# Reading an Interface Swap by Swap: A Small Helical Binder Against CspG

The target is the bacterial cold shock-like protein CspG.

Target sequence: MTGTIVRKRDNGYGFIKPDDGGKDVFFHAQSLVEVAFDDLQEGEKVTFDVEQGPKGPAAANVRRA

Starting binder design: SLAEVLEFLGNRYLTRRVKNAIRRVARLFESGASYRRIPEALRNLHRIIMRRKRQTSDPRELRELERLKMAAVYLAVEVDRELMAEEAQ

Predicted structure:
Amino acid sequence: MTGTIVRKRDNGYGFIKPDDGGKDVFFHAQSLVEVAFDDLQEGEKVTFDVEQGPKGPAAANVRRA
Amino acid sequence: SLAEVLEFLGNRYLTRRVKNAIRRVARLFESGASYRRIPEALRNLHRIIMRRKRQTSDPRELRELERLKMAAVYLAVEVDRELMAEEAQ
Repeated sequence: MTGTIVRKRDNGYGFIKPDDGGKDVFFHAQSLVEVAFDDLQEGEKVTFDVEQGPKGPAAANVRRA
Repeated sequence: SLAEVLEFLGNRYLTRRVKNAIRRVARLFESGASYRRIPEALRNLHRIIMRRKRQTSDPRELRELERLKMAAVYLAVEVDRELMAEEAQ
């Protein structure tokens, strides 16, 4: 899936707005691949997978698009 | 959840200073404080956890600090989701 970083917080999490118009998807910094959390900016395009976590859907394999 | 974070108040490996930061978060929920104030308190809890992780070498305390850190992140996410839903109204 593709989407855009819409929120990023200092304690290591953020949200991705999917391009298909779905609900925003949570991500943790540990789900980033080949990009540092501090280097991602709100507004950047990413690719990601959606997985079901213990607290609901979460993004995995988050990369710059 | 708040409940998962509050369970750490009974944790025998965590310091009083860390537990006091948890109590600050709990008081804001109990008082009906604005959801905008709760994220700041959770960021403060995060900073206190990270400082204690640098100070201790006890592996059991380090494990419990990591568990608390993640529980606090998930609580912060819940609060952010509610704030985003309110902004959409």

Structures and outcomes alike were computed: changes in binding were judged by how a structure prediction model scored the interface, and nothing was tested at the bench.

## Helix 1 and the middle of helix 4

Step 1 joined two swaps in the binder, E4Q/V77F, and was compared with the starting design, the first incumbent. The pair was inferior by the score, so the incumbent stayed. In the incumbent, E4 on helix 1 formed a salt bridge with the target's K55, while V77 on helix 4 lay against the target's Y13, F15 and F26. With both swaps in place the model did not settle on a placement for the binder, so no new contacts can be read with trust. Glutamine has no charge to offer a lysine, and phenylalanine is much bulkier than valine; either change could have hurt, and this step cannot say which did.

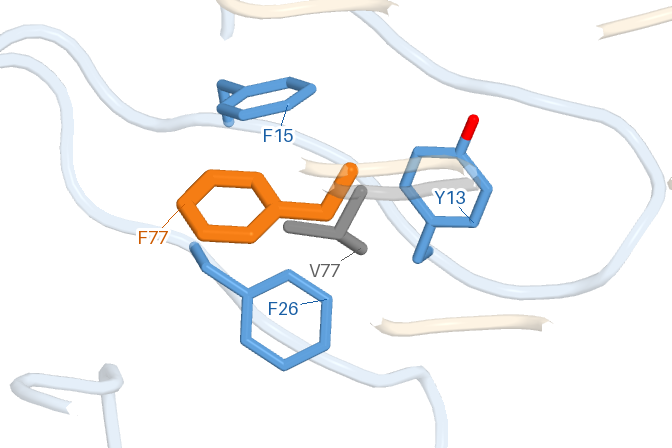
Close-up of V77F, with the old side chain in gray, the new one in orange and the target's Y13, F15 and F26 in blue. The close-ups each come from a single predicted structure, whose polar contacts are dashed; only those that persist from model to model count as bonds in the text.

Step 2 made one swap, D80N, a turn further along helix 4. It was expected to be a weaker binder, and the incumbent stayed. D80 had been a busy residue: it formed a salt bridge with the target's R9, hydrogen-bonded to the target's Y13, and touched both Y13 and F15. The asparagine version gave no dependable placement. Asparagine is close to aspartate in size and still polar, but it is neutral, so the likely cost was the negative charge that had faced an arginine.

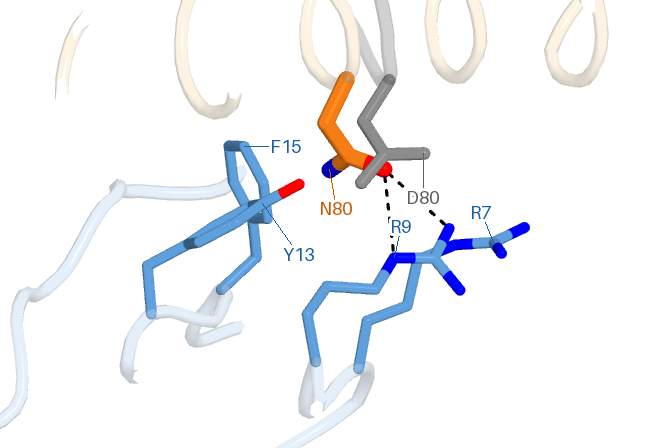
Close-up of D80N beside the target's R7, R9, Y13 and F15.

Step 3 returned to position 77 with a single swap, V77A. This one came out ahead in the prediction and became the new incumbent. The smaller side chain gave up its contact with the target's F15 but kept those with Y13 and F26. Its surroundings changed as well: the binder's Y74 now reached the target's P54, and the side chain of the binder's R81 hydrogen-bonded to the backbone of the target's D24. A plausible reading is that a smaller residue at 77 let the neighboring side chains settle better against the target, though the contacts alone do not prove it.

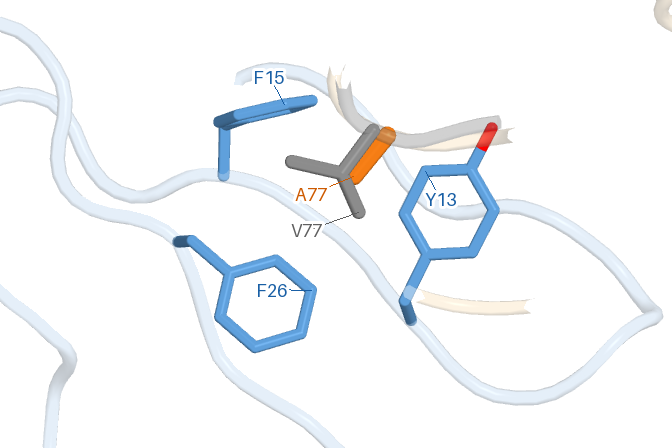
Close-up of V77A, with the target's Y13, F15 and F26.

## The chain start, helix 2 and the outer side of helix 4

Step 4 paired S1K, at the very start of the binder, with L42N on helix 3. The pair scored below the incumbent, which was kept. S1 had been only marginally near the target's K55, and the new lysine made fuller contact with it. L42 had been at the fringe of the target's N11, and asparagine there held no lasting contact. More contact at position 1 was not a clear gain, since it set one positive charge against another. That mismatch may have contributed, but L42N came along with it and the two effects cannot be separated.

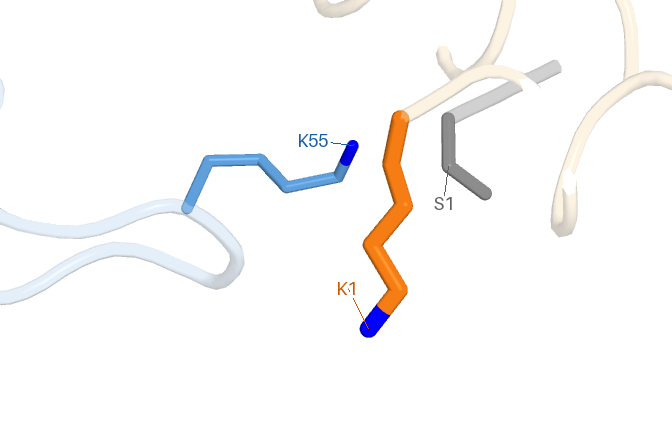
Close-up of S1K near the target's K55.

Step 5 was the single swap R24A on helix 2. It scored level with the incumbent, which therefore stayed. Neither the arginine nor the alanine had a lasting contact with the target. Removing a large, charged side chain made no visible difference in the prediction, which suggests that position 24 has little direct part in binding.

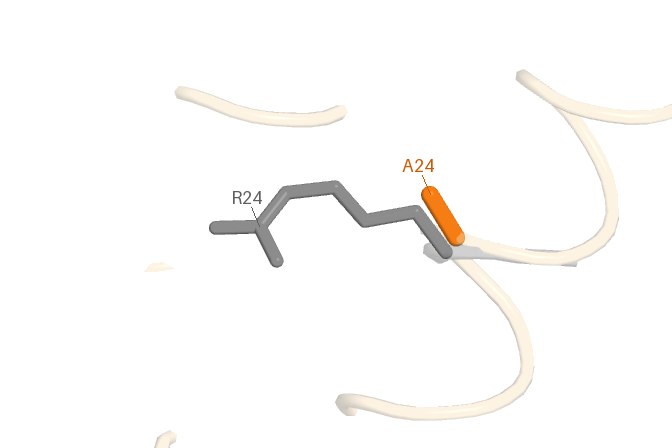
Close-up of R24A, where no target residue is close enough to be drawn.

Step 6 made the swap E78W, on helix 4 right beside position 77. The tryptophan version came out behind in the prediction, and the incumbent held. Neither side chain kept a steady contact with the target, so the contacts do not explain the drop. The step does carry a warning: being next to a contact residue in the sequence does not put a side chain in the interface, and a large aromatic group placed there did not create a useful contact.

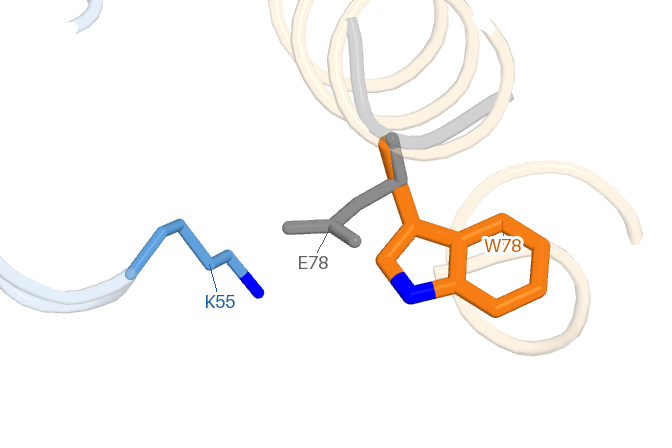
Close-up of E78W, with the target's K55 drawn.

Step 7 combined A3S on helix 1 with R24A, the helix 2 swap seen earlier. The pair was neither superior nor inferior by the score, and the incumbent was retained. None of the side chains involved, old or new, had a steady contact with the target. Serine is a small change from alanine, and the result agrees with the earlier neutral reading of R24A.

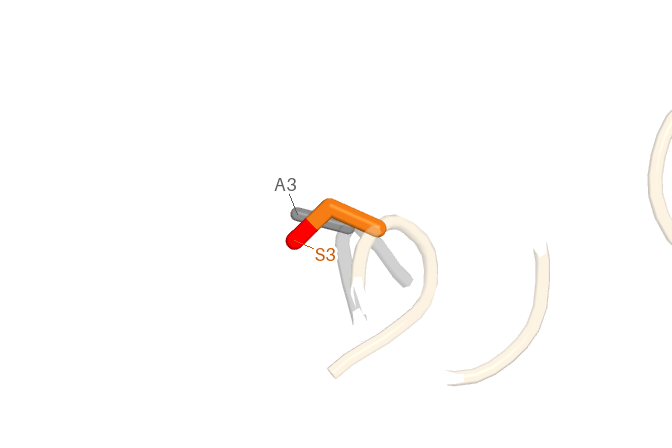
Close-up of A3S, where no target residue is close enough to be drawn.

## The two ends of the helix 4 contact face

Step 8 changed two methionines on helix 4 at once, M70R/M84Y. The double swap was expected to be a much weaker binder, and the incumbent stayed. M70 had rested against the target's H28, and M84, well over ten residues further along the helix, against the target's R7 and F15. After the swaps the model no longer gave a placement that could be trusted. Both positions lost a flexible, nonpolar side chain, one to a positive charge and the other to a rigid aromatic ring. That may be why the fit failed, but the step does not show which end mattered more.

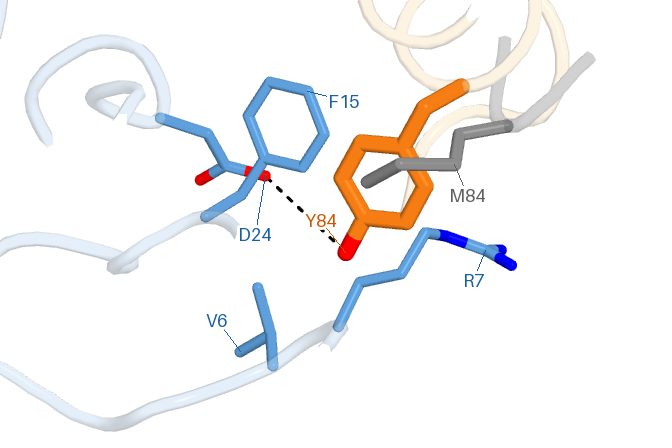
Close-up of M84Y, with the target's V6, R7, F15 and D24.

Step 9 joined R43H on helix 3 to M84E on helix 4. The pair ranked below the incumbent by the score and was not carried forward. R43 had lain against the target's N11, and the histidine was left only at its edge. At position 84, the glutamate formed a salt bridge with the target's R7 but lost the methionine's contact with F15. Meanwhile the binder's E87 lost its own salt bridge with that same R7. The new charge pair thus seems to have replaced an existing one instead of adding to it, at the price of a nonpolar contact. The weakened contact at position 43 may also have counted.

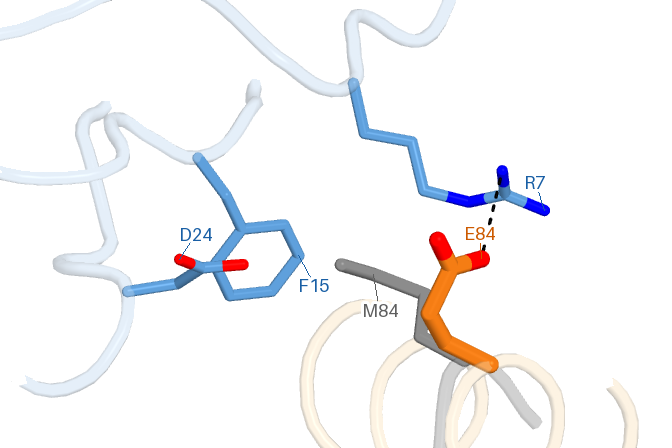
Close-up of M84E, with the target's R7, F15 and D24.

Step 10 enlarged two neighbors on the same face of helix 4, V73I/A77I. The larger pair was predicted to bind less well, so the incumbent stayed. V73 had touched the target's Y13, F26 and H28; the isoleucine kept only Y13. At 77, isoleucine touched Y13 and F26, just as alanine had. The binder's M84 gained a contact with the target's D24, but Y74 lost P54, R81 lost its hydrogen bond to the backbone of D24, and the binder's R43 ended up near the target's R9, like charge near like. The likely lesson is one of size: added bulk appears to have disturbed a close fit, though the two swaps share the blame.

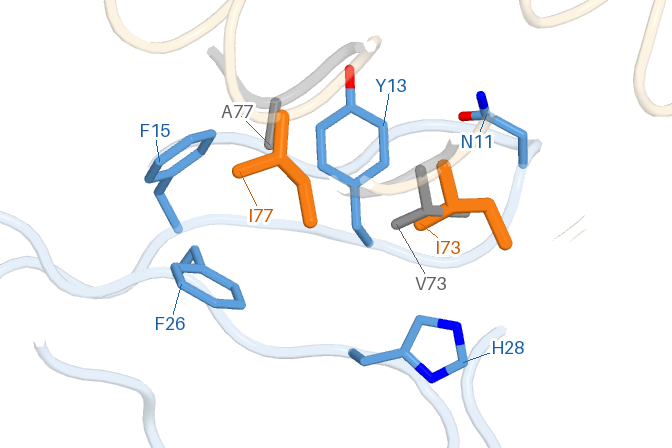
Close-up of V73I and A77I, with the target's N11, Y13, F15, F26 and H28.

Step 11 paired K69F with V73M, again on helix 4. By the score it was far inferior, and the incumbent was kept. K69 had been only on the margin of the target's Q30, whereas V73 had its contacts with Y13, F26 and H28. No reliable placement came back for the double variant, so the loss cannot be traced to a particular contact. Both new side chains are nonpolar and differ in shape from the old ones, and either may have upset the fit.

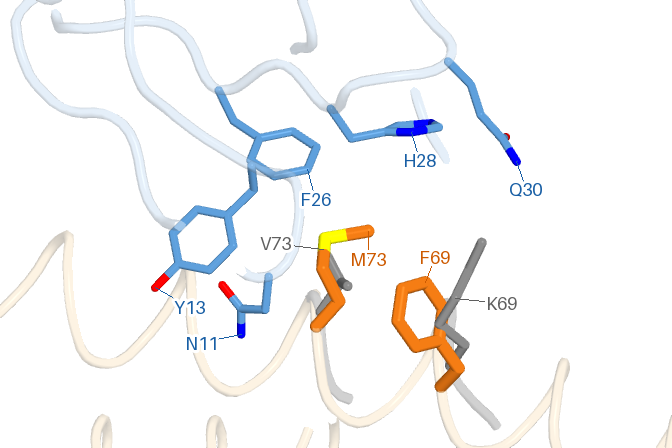
Close-up of V73M and K69F, with the target's N11, Y13, F26, H28 and Q30.

## Helix 3, the loop after helix 1, and position 69

Step 12 was a single swap on helix 3, Y35N. It scored above the incumbent and took its place. Neither the tyrosine nor the asparagine had a steady contact with the target, so the interface offers no explanation. An effect on the binder's own fold is possible, but nothing here shows it.

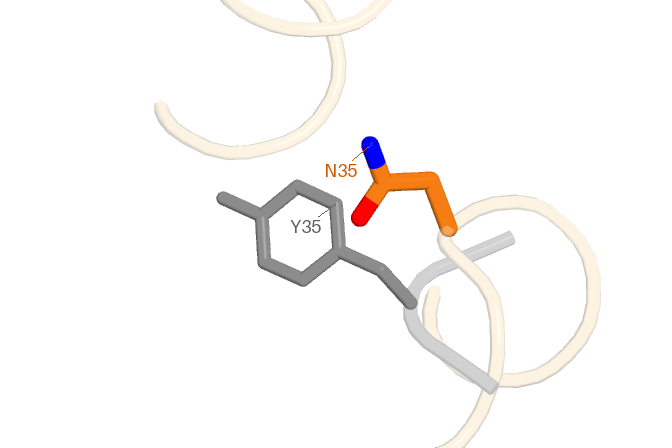
Close-up of Y35N, where no target residue is close enough to be drawn.

Step 13 made the swap K69R on helix 4. Although the swap kept the positive charge, the variant was expected to be a far weaker binder, and the incumbent stayed. The lysine had sat at the fringe of the target's Q30; the arginine formed a hydrogen bond with the target's H28. An added hydrogen bond, then, did not bring a better prediction. Since the charge was unchanged, arginine's larger, differently shaped end group is the more likely source of trouble.

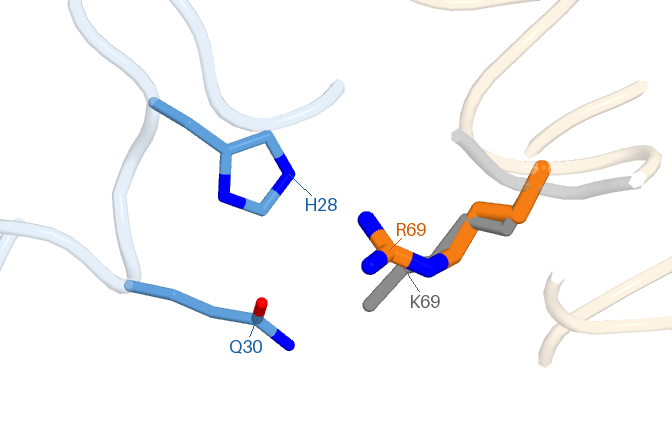
Close-up of K69R, with the target's H28 and Q30.

Step 14 combined R12P, in the loop after helix 1, with P39L on helix 3. The pair scored far above the incumbent and replaced it. Position 12 had no steady contact with the target before or after. Position 39 went from none to a marginal one, its leucine just reaching the target's R9 and Y13. Elsewhere, the binder's R43 gained a salt bridge with the target's D10. That pairing of opposite charges may be part of the gain, but the contacts do not show whether R12P, P39L or both brought it about.

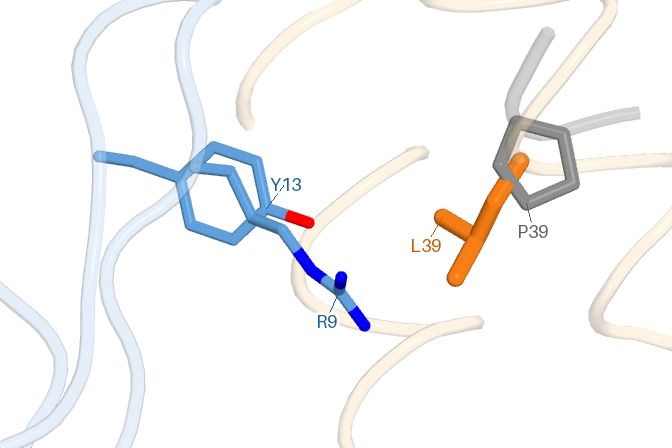
Close-up of P39L, with the target's R9 and Y13.

## Position 80, position 77 and the K55 salt bridge

Step 15 made the swap D80V on helix 4. It fell far behind the incumbent in the prediction and was dropped. In this incumbent, D80 formed salt bridges with the target's R7 and R9, hydrogen-bonded to Y13, and touched R7 and Y13. The valine version had no trustworthy placement. Valine can offer neither a charge nor a side-chain hydrogen bond, which is a likely reason for the large drop, and it agrees with the earlier loss when D80 became a neutral asparagine.

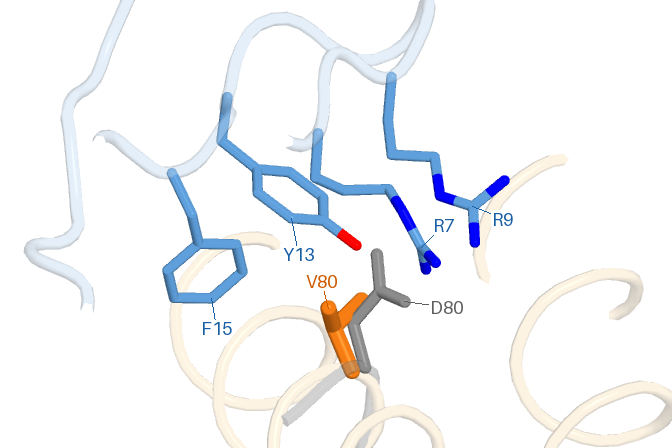
Close-up of D80V, the variant laid onto the earlier design's pose, with the target's R7, R9, Y13 and F15.

Step 16 joined E4D on helix 1 to A77V on helix 4. It was predicted to be a much weaker binder than the incumbent, which stayed. The shorter aspartate still formed the salt bridge with the target's K55. Valine at 77 kept Y13 and F26 and added F15, and the binder's D80 also came to touch F15. The list of contacts grew while the prediction fell. Valine's extra bulk at 77 is a reasonable suspect, given the gain when it was first removed, but E4D may have played a part.

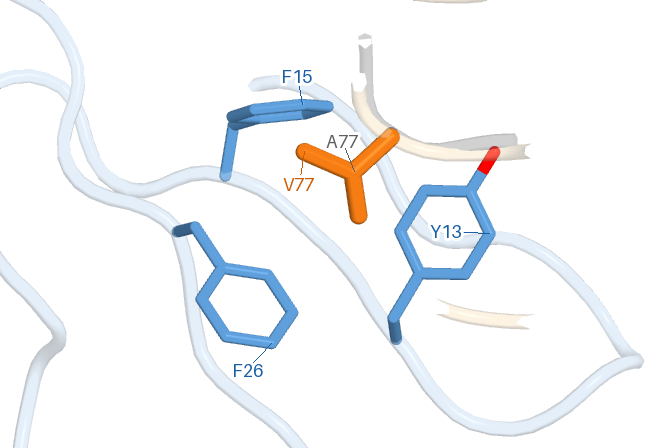
Close-up of A77V, with the target's Y13, F15 and F26.

## The finished design

The overall best was the design from step 14, which carries V77A, Y35N and R12P/P39L. It is expected to be a far stronger binder than the starting design, and its modelled interface is a confident one.

Final binder design: SLAEVLEFLGNPYLTRRVKNAIRRVARLFESGASNRRILEALRNLHRIIMRRKRQTSDPRELRELERLKMAAVYLAAEVDRELMAEEAQ

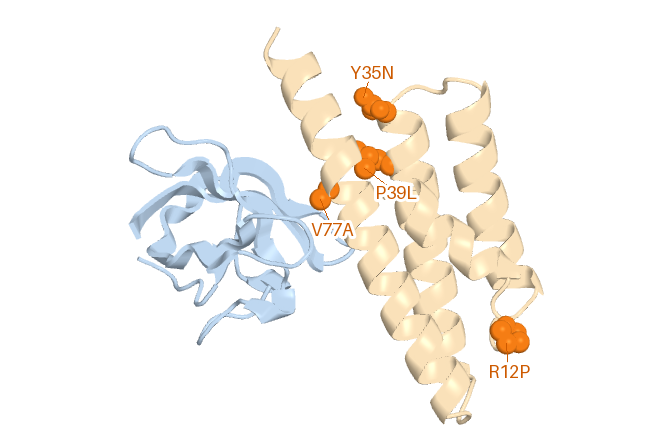
The whole final complex, with the target in pale blue, the binder in pale orange, and the side chains that differ from the start as orange spheres.

## What CspG asks of a binder

The predictions favor a binder that lays one helix, here helix 4, across the target's aromatic patch of Y13, F15 and F26, with H28 beside it and the arginines R7 and R9 close by.

Position 80 calls for a negative charge. Aspartate there meets R7, R9 and Y13, and both neutral replacements, each tried alone, were predicted to be worse. Position 77 favors a small residue: alanine beat valine in a direct comparison, and every variant with a larger residue there fell behind, though each of those carried a second swap.

Around these two, modest nonpolar side chains look suitable: valine at 73, and methionine at 70 and 84. Their replacements all lost, but always in pairs, so the case for each is suggestive. Position 69 favors lysine over arginine, even though arginine gained a hydrogen bond.

At the edges, opposite charges suit the target: E4 with K55, E87 with R7, and R43 with D10. Evidence for E4 and R43 comes only from paired swaps, and E87 was never changed. Y74, R81 and H46 also touch the target in the final model, but they were not tested either.

What the predictions advise against is added bulk at 77, loss of charge at 80, and judging a swap by its contacts alone. Some variants gained contacts and still fell behind, while Y35N helped without touching the target at all.